# Fitting a minibinder to a helical face of an archaeal amidase

A tyrosine stands out from one helix of the archaeal aliphatic amidase AmiE, with leucines and serines around it and a glutamate two turns along. This is the site for our 63-residue helical minibinder.

Target sequence: MRAALLQQTVLPCQDLKNLSQALYLASSALEMGAEILVYPELFLSGFCYEPKDRFWERGTRAFEELDPFRALAKDSDCLIIGSVRGGRSNLGFCLDRTGLKLRPKIHPFGEEKKHFDGGDSISPIATRWGRVGLEICYDLRFPEVARSLALQDADFLVTVAQFPAQREEQWRALSLARAIENQIPHLACNWAEGGGSMIISARGTVLAEAESGEEIIFGEVDLSERDQVRGEIPCFSDRRPEVY

Starting binder: MKNPKKAARRVADQVMSFSELGYSYSEILEMIEAIEERTKGDEEYSKAFKEETEEALEEYRKQ

Predicted starting complex, target first:
Amino acid sequence: MRAALLQQTVLPCQDLKNLSQALYLASSALEMGAEILVYPELFLSGFCYEPKDRFWERGTRAFEELDPFRALAKDSDCLIIGSVRGGRSNLGFCLDRTGLKLRPKIHPFGEEKKHFDGGDSISPIATRWGRVGLEICYDLRFPEVARSLALQDADFLVTVAQFPAQREEQWRALSLARAIENQIPHLACNWAEGGGSMIISARGTVLAEAESGEEIIFGEVDLSERDQVRGEIPCFSDRRPEVY
Amino acid sequence: MKNPKKAARRVADQVMSFSELGYSYSEILEMIEAIEERTKGDEEYSKAFKEETEEALEEYRKQ
Repeated sequence: MRAALLQQTVLPCQDLKNLSQALYLASSALEMGAEILVYPELFLSGFCYEPKDRFWERGTRAFEELDPFRALAKDSDCLIIGSVRGGRSNLGFCLDRTGLKLRPKIHPFGEEKKHFDGGDSISPIATRWGRVGLEICYDLRFPEVARSLALQDADFLVTVAQFPAQREEQWRALSLARAIENQIPHLACNWAEGGGSMIISARGTVLAEAESGEEIIFGEVDLSERDQVRGEIPCFSDRRPEVY
Repeated sequence: MKNPKKAARRVADQVMSFSELGYSYSEILEMIEAIEERTKGDEEYSKAFKEETEEALEEYRKQ
């Protein structure tokens, strides 16, 4: 499966500029043969606490700002992954021709706690491309999130983030660890200001890595590798949950 | 970009579709200008995008 991570610039409270940028990047990635498009955390609104956030308060349909992406998913038969604000929730999403599926960010960070509630459940999203284990930014720091997704048969992990540039080494180390310890691929998409988006194999091999700034990276995700790696080093059958 | 004219027309159609959701002329223009700034180094894309948006945007301004 060909994945594209869209390391987009995200401008807080500039929904129309962000949307315009997102549409450009999606069209570019599709013309390069991507089947899976991954955006950063809150790629349309940014972290905006102003009362004029129009997307989540407008229209006759929930998430009208995603209508162009619904059209892309249908016309190009692709999977689109990101997060969007719904009321007091930061909602990770998978969007394909069958519709929109949502999972909340579990761990709001810092000032986010004033504006967002944390989610209360963790589960993969079933898609034609596999079971997506979706986590959001600060969730990356909690190994319990990715492990819970892996124990529920996630085929690959996706992290969508606005992880800060000064934490680049931690971003890289944690993203690698989540793939290695769970023995599944990891698509770790950061925003342009943070950089370092990565496509990581089930073995922990970095297949593609972005620098800082706006960039699209591409990689081939091989889901058959999970069973091979788990056969060689059977971490999951060797677990002792009666002890932990 | 493999097919910049196709990509530009797709994006133009998507941007102009927001007129049906009640977005103002100035809001649609803001989106168009963001795309034009991003793509100004790609002459084939820029030309196709401008061709697809100019008439539709002018018709919307009259409303």

Every structure and binding outcome here comes from a prediction model, and none is measured. Each mutant is built on the working design, the best so far, and compared with it. Mutations always refer to the binder.

## The two main helices and their connecting loop

Q: Should N3K/R10N/M31Q be avoided?

A: Yes, predicted binding drops. In the starting binder, Arg10 forms a salt bridge with target Glu31, which Asn3 only grazes, and Met31 lies against target Leu16 and Leu19. A polar glutamine may suit those leucines poorly, but the mutant has no reliable pose to test that idea.

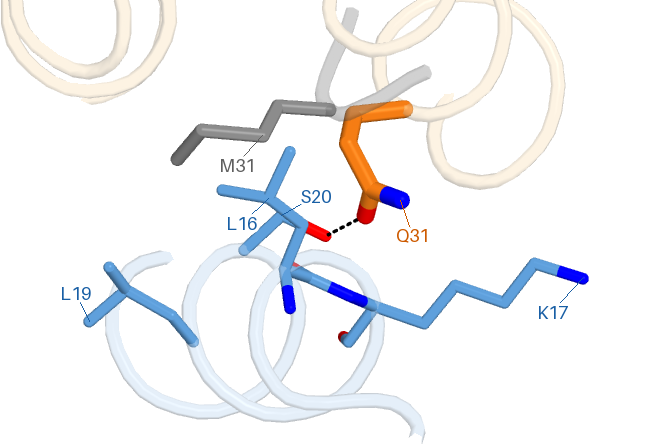
M31Q near target Leu16, Leu19 and Ser20, with the old side chain gray, the new one orange and target residues blue. Each close-up shows one of several predicted models, with close polar atoms joined by dashes; only those that persist from model to model count as bonds in the text.

Q: Is binding increased, decreased or unchanged by N3D/R10H/V15A?

A: Decreased, by prediction. Binder Arg10 again gives way to a shorter residue, position 3 turns acidic near target Glu31, and Val15, which just brushes target Leu23, shrinks. The model cannot place this mutant with confidence, so the cause stays open.

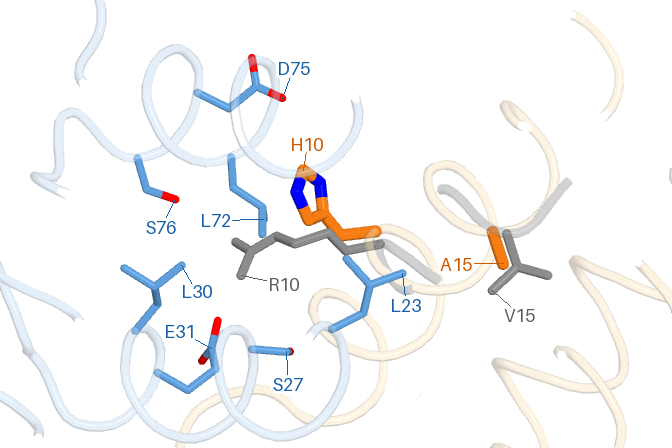
R10H and V15A with target Leu23, Glu31 and Leu72.

Q: Does N3S/Y23S/E27M sacrifice binding strength?

A: Yes, modelled strength falls. The binder's loop residue Tyr23 ordinarily touches target Leu16, Phe55 and Arg58, while its Glu27 pairs with that arginine. The mutant gives up both the ring and the charge, though its uncertain pose leaves the new contacts unknown.

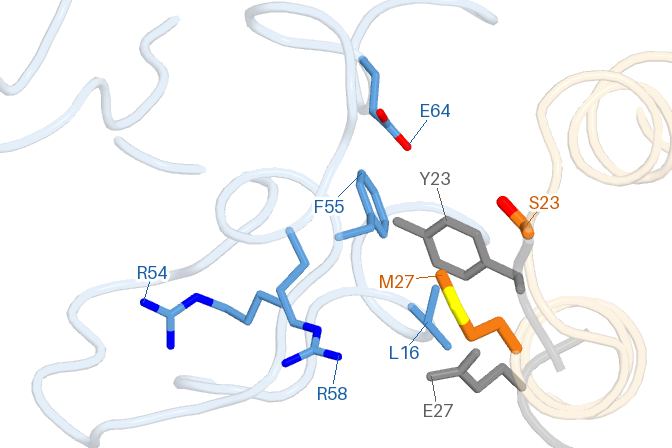
E27M and Y23S with target Leu16, Phe55 and Arg58.

Q: Does V11T/F18Y/R38I hurt binding?

A: No, it is predicted to help greatly, and this becomes the working design. On the binder's first helix, Tyr18 keeps the old ring's contacts with target Leu19 and Pro68 and adds a hydrogen bond to the backbone of Glu65. Binder Thr11 touches target Leu23 as valine did. On the second helix, Ile38 stays against target Gln21 and Tyr24 but loses arginine's salt bridge to Glu214. The new hydroxyl is an appealing explanation, although the three mutations share the credit.

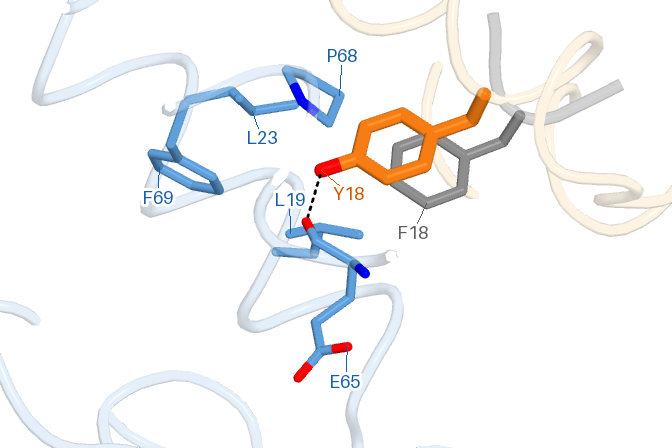
F18Y with target Leu19, Glu65 and Pro68.

Q: Should L21R/E27P/E30I go into the affinity-maturation round?

A: No, it seems to undermine predicted binding badly. Binder Arg21 gains a salt bridge to target Asp67 but sits near the like charge of Arg61. Proline at binder position 27 removes a salt bridge, now with target Arg54, and may strain the second helix. Binder Ile30 keeps its predecessor's contact with target Leu16, while Tyr18 loses its hydrogen bond.

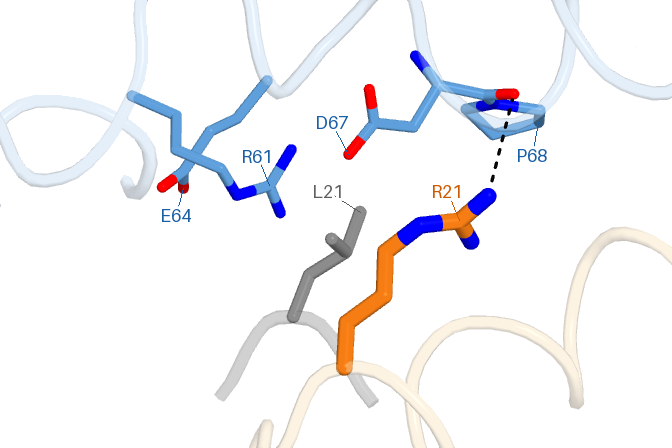
L21R with target Arg61, Glu64 and Asp67.

Q: Should Y18W/Y23W/E27W be avoided?

A: Yes, computed binding drops sharply. Binder Trp23 and Trp27 both reach target Phe55, but the salt bridge to Arg54 goes. Binder Trp18 rests on target Leu23 and Pro68, giving up Leu19 and the bond to Glu65. Larger rings apparently do not make up for the contacts they displace.

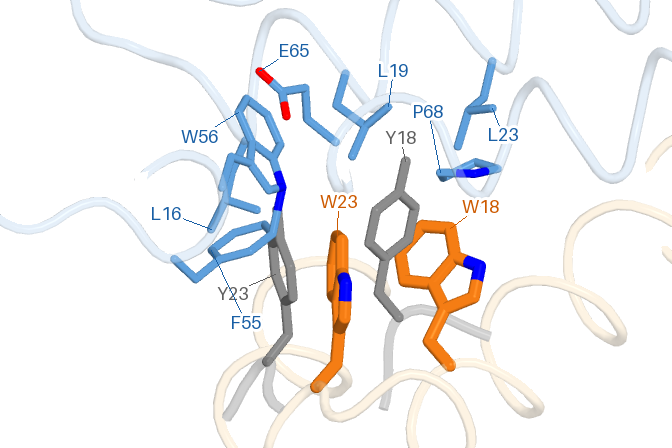
Y23W and Y18W with target Leu19, Phe55, Trp56 and Pro68.

## The first helix, from target Glu31 to Pro68

Q: Does K6L leave binding increased, decreased or unchanged?

A: Decreased, according to the model. Binder Lys6 forms a salt bridge with target Glu31, whereas leucine hardly reaches it. Binder Arg10 also loses its hydrogen bonds to target Ser27. The positive charge probably helps hold this end of the helix.

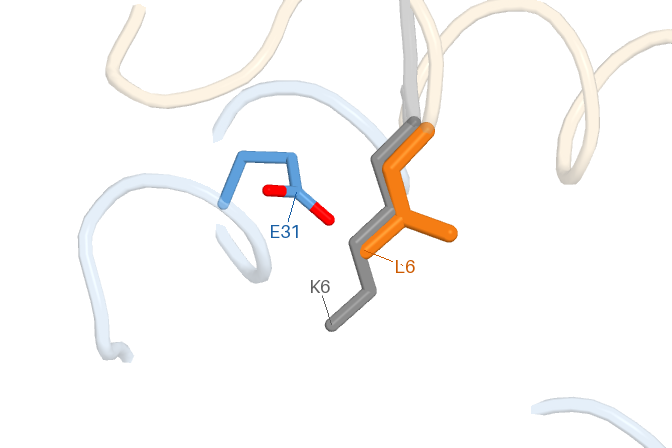
K6L beside target Glu31.

Q: Does K6L/A7V/R10M sacrifice binding strength?

A: Yes, a great deal of predicted strength is lost. Binder Lys6 and Arg10 supply both salt bridges to target Glu31, and both go at once. Valine also adds bulk where binder Ala7 bonds through its backbone to target Ser27. With no dependable pose, these possible costs cannot be separated.

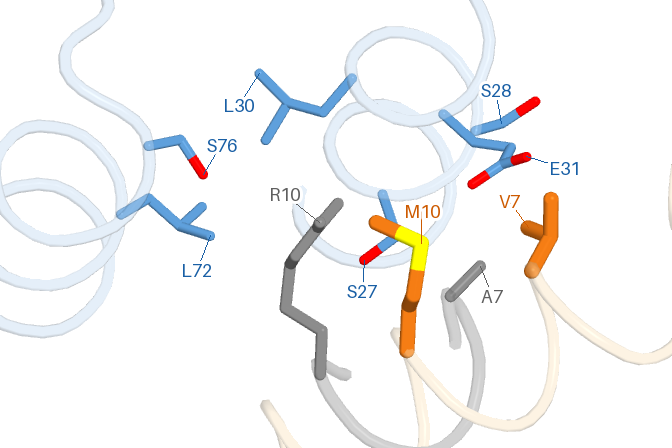
R10M and A7V with target Ser27, Leu30, Glu31 and Leu72.

Q: Does K6E hurt binding?

A: Yes, the model expects it to. The binder's new glutamate makes only glancing contact with target Glu31, and the salt bridge is gone. Since both a neutral and an acidic replacement fall short, the missing positive charge is the simplest explanation.

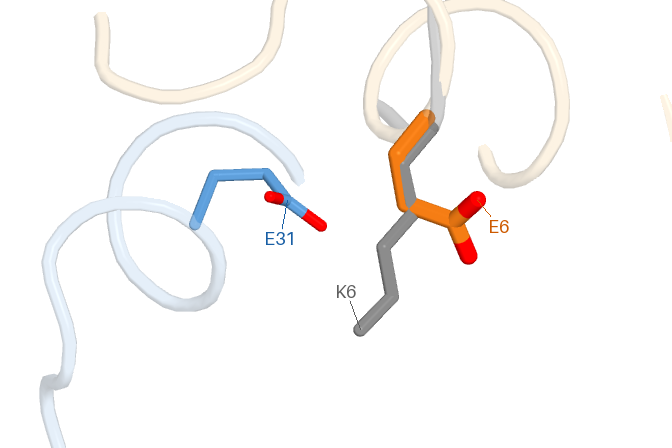
K6E beside target Glu31.

Q: Should Q14L go into the affinity-maturation round?

A: Yes, it seems to boost predicted binding, and it joins the working design. Binder Gln14 sits among target Leu23, Pro68 and Leu72, hydrogen bonding to the proline's backbone. Leucine touches the same three residues without that bond, and the bonds from binder Ala7 and Arg10 to target Ser27 also lapse. A nonpolar side chain in this greasy patch appears to be worth more than those bonds.

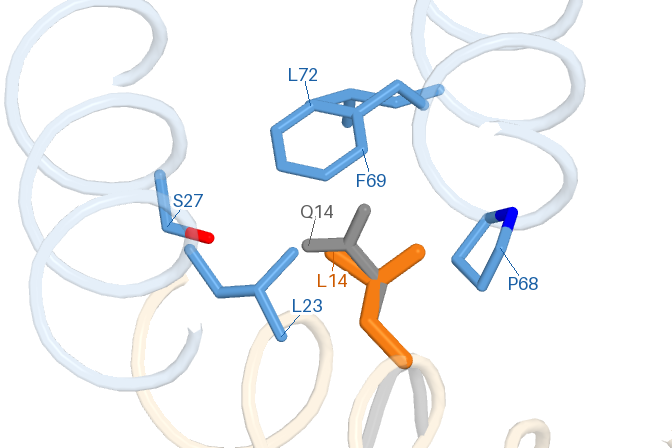
Q14L with target Leu23, Pro68 and Leu72.

## Along the target's central helix

Q: Should M31I be avoided?

A: Yes, predicted binding falls steeply. Binder Met31 spans target Leu16 and Leu19, and its backbone bonds to Ser20. Isoleucine touches Leu16 and Ser20 but loses Leu19 and the bond. Both side chains are hydrophobic, so shape is the likely difference: methionine is long and flexible, while isoleucine branches next to the backbone.

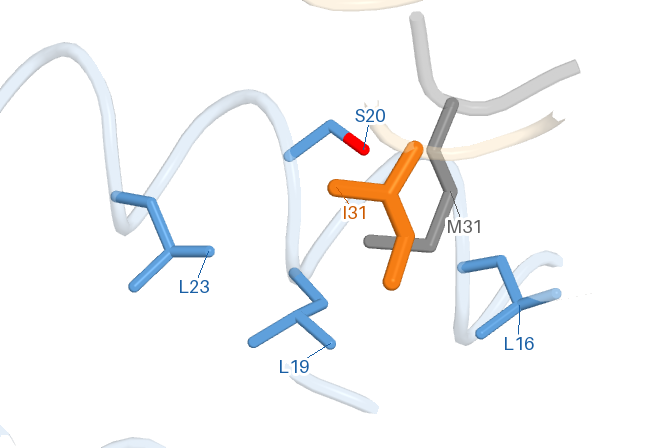
M31I with target Leu16, Leu19 and Ser20.

Q: Is binding increased, decreased or unchanged with T11S/S17T/E30A?

A: Decreased, and by a wide computed margin. Binder Ser11 keeps threonine's hydrogen bond to target Ser27 but, lacking the methyl group, leaves Leu23. Binder Ala30 nearly loses touch with target Leu16, while Thr17 settles against Pro68. Thinner coverage of the two leucines may outweigh that gain.

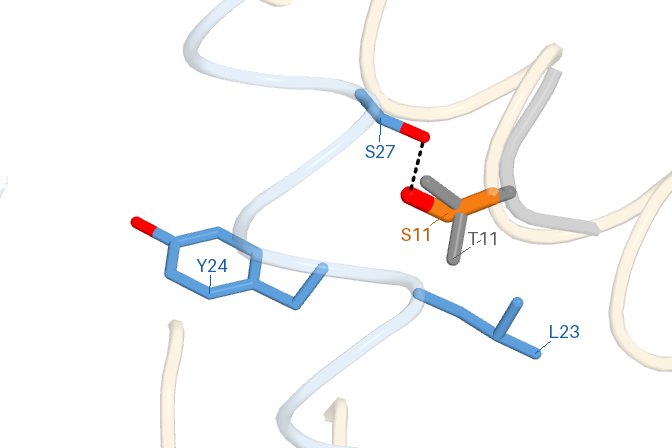
T11S with target Leu23, Tyr24 and Ser27.

Q: Does K6L/A7K/D13I sacrifice binding strength?

A: Yes, modelled strength suffers heavily. Binder Leu6 lets go of target Glu31, and Lys7 lies against Ser28 and Glu31 without forming a salt bridge. Binder position 13 has no lasting contact before or after. Further along, binder Arg10 leaves target Leu30 and Thr11 leaves Leu23, suggesting that the helix sits less snugly.

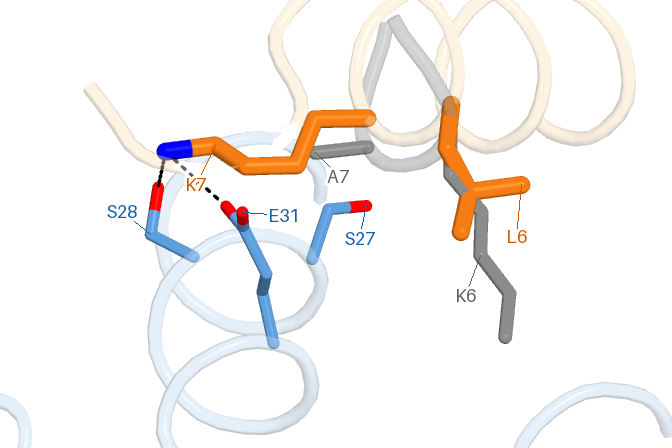
A7K and K6L with target Ser27, Ser28 and Glu31.

Q: Does R10M/L21I/A34N hurt binding?

A: No, it helps in the prediction, and all three mutations enter the working design. Binder Met10 loses arginine's salt bridge but keeps its contacts with target Ser27, Leu30 and Leu72. The backbone of binder Lys2 and Asn3 now bonds to target Glu31 instead. Binder Asn34 reaches target Lys17 and hydrogen bonds to Ser20, which alanine only skimmed, while Ile21 eases away from Glu64. R10M also appears in the unsuccessful K6L/A7V/R10M, so its own contribution is unclear.

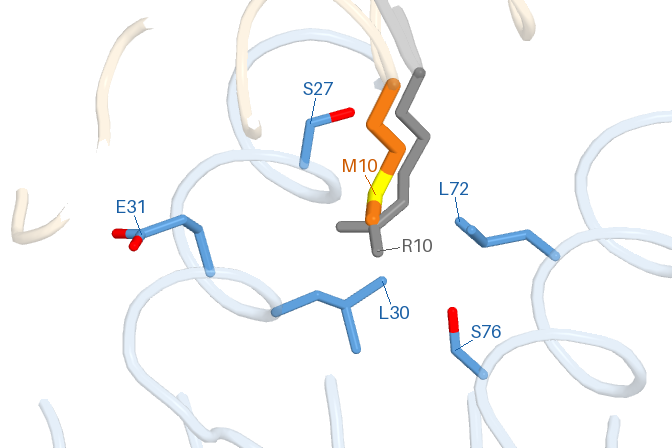
R10M with target Ser27, Leu30, Glu31 and Leu72.

## The rim of the interface

Q: Should N3T/I21L/Y45I go into the affinity-maturation round?

A: No, it seems to weaken predicted binding severely. Binder Thr3 still touches target Glu31, but the backbone bonds from positions 2 and 3 disappear. On the binder's third helix, Ile45 scarcely reaches target Tyr24, where tyrosine made firm contact. Binder Leu21 gains contact with target Asp67 and Pro68, apparently too little to compensate.

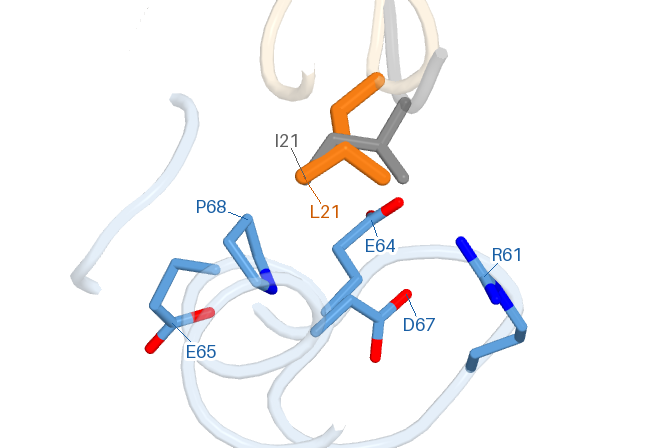
I21L with target Glu64, Asp67 and Pro68.

Q: Should I21L/Y23W/E27L be avoided?

A: Not necessarily; it is predicted to be about neutral, and the working design stays. Binder Trp23 trades target Leu16 and Arg54 for Phe55, Trp56 and a hydrogen bond to Glu64, while keeping Leu19. Binder Leu27 gives up Leu16 and the Arg54 salt bridge for Phe55, and Leu21 again meets target Asp67 and Pro68. Gains and losses seem to balance, so that salt bridge looks replaceable.

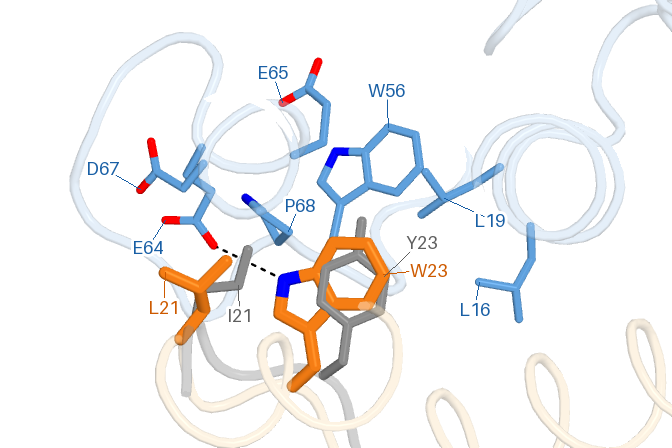
Y23W and I21L with target Leu19, Trp56, Glu64 and Asp67.

Q: Does M1Q/N3D/Y23E leave binding increased, decreased or unchanged?

A: Greatly decreased, the model predicts. Binder Gln1 gains hydrogen bonds to target Tyr24 and Ser28, but Asp3 loses the backbone bond to Glu31, perhaps through charge repulsion. Binder Glu23 keeps none of tyrosine's contacts with target Leu16, Leu19 and Arg54. Binder Tyr18 also loses its bond to target Glu65.

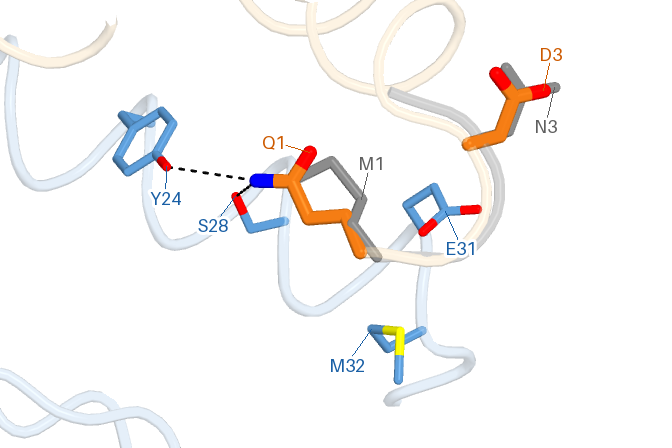
M1Q and N3D with target Tyr24, Ser28 and Glu31.

Q: Does K2P/Y18S/Y23E sacrifice binding strength?

A: Yes, expected strength falls a long way. Binder Pro2 touches target Glu31 and Met32 but has no backbone NH to donate a hydrogen bond. Binder Ser18 makes no stable contact, and Glu23 merely grazes target Leu16 and Leu19. Removing both rings probably leaves this hydrophobic end of the site poorly covered.

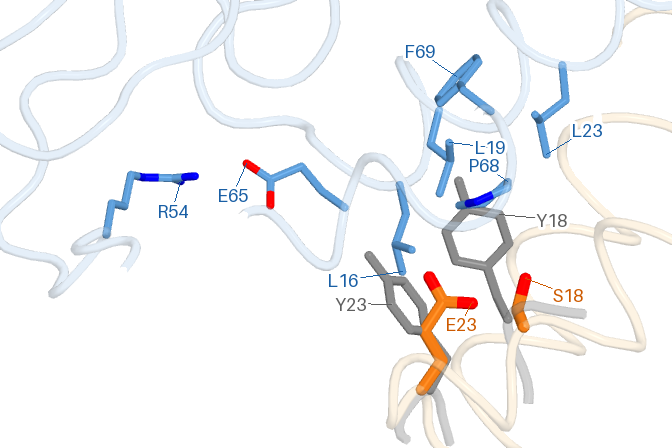
Y23E and Y18S with target Leu16, Leu19, Glu65 and Pro68.

## The whole interface

The best design carries R10M/V11T/Q14L/F18Y/L21I/A34N/R38I. Its interface is modelled with confidence, and it is predicted to bind far better than the starting binder.

Final binder: MKNPKKAARMTADLVMSYSEIGYSYSEILEMIENIEEITKGDEEYSKAFKEETEEALEEYRKQ

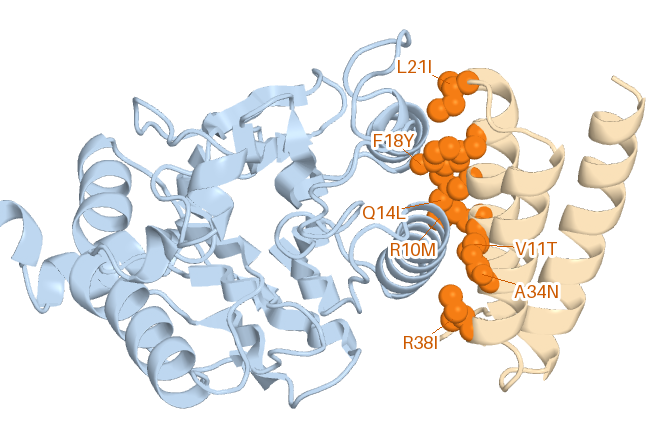
The final complex, with the target pale blue, the binder pale orange and side chains that differ from the start shown as orange spheres.

The predictions favor a binder that covers the target's leucines with well-fitted nonpolar side chains. The clearest evidence comes from single mutations: leucine at binder position 14, against target Leu23, Pro68 and Leu72, and methionine rather than isoleucine at 31, across target Leu16 and Leu19. Lysine at binder position 6 is also favored, at least while it pairs with target Glu31.

The remaining preferences rest on grouped mutations. They point to tyrosine at binder position 18, bonded to the backbone of target Glu65, and to an aromatic ring at 23. Binder Thr11 and Asn34 offer hydrogen bonds to target Ser27 and Ser20, Met10 covers target Leu30 and Leu72, and Ile38 and Tyr45 rest on target Tyr24.

The predictions argue against acidic residues facing target Glu31, small or charged replacements for the binder's two tyrosines at 18 and 23, and proline at binder positions 2 or 27. They also discourage adding a salt bridge or a larger ring at the expense of the contacts around it.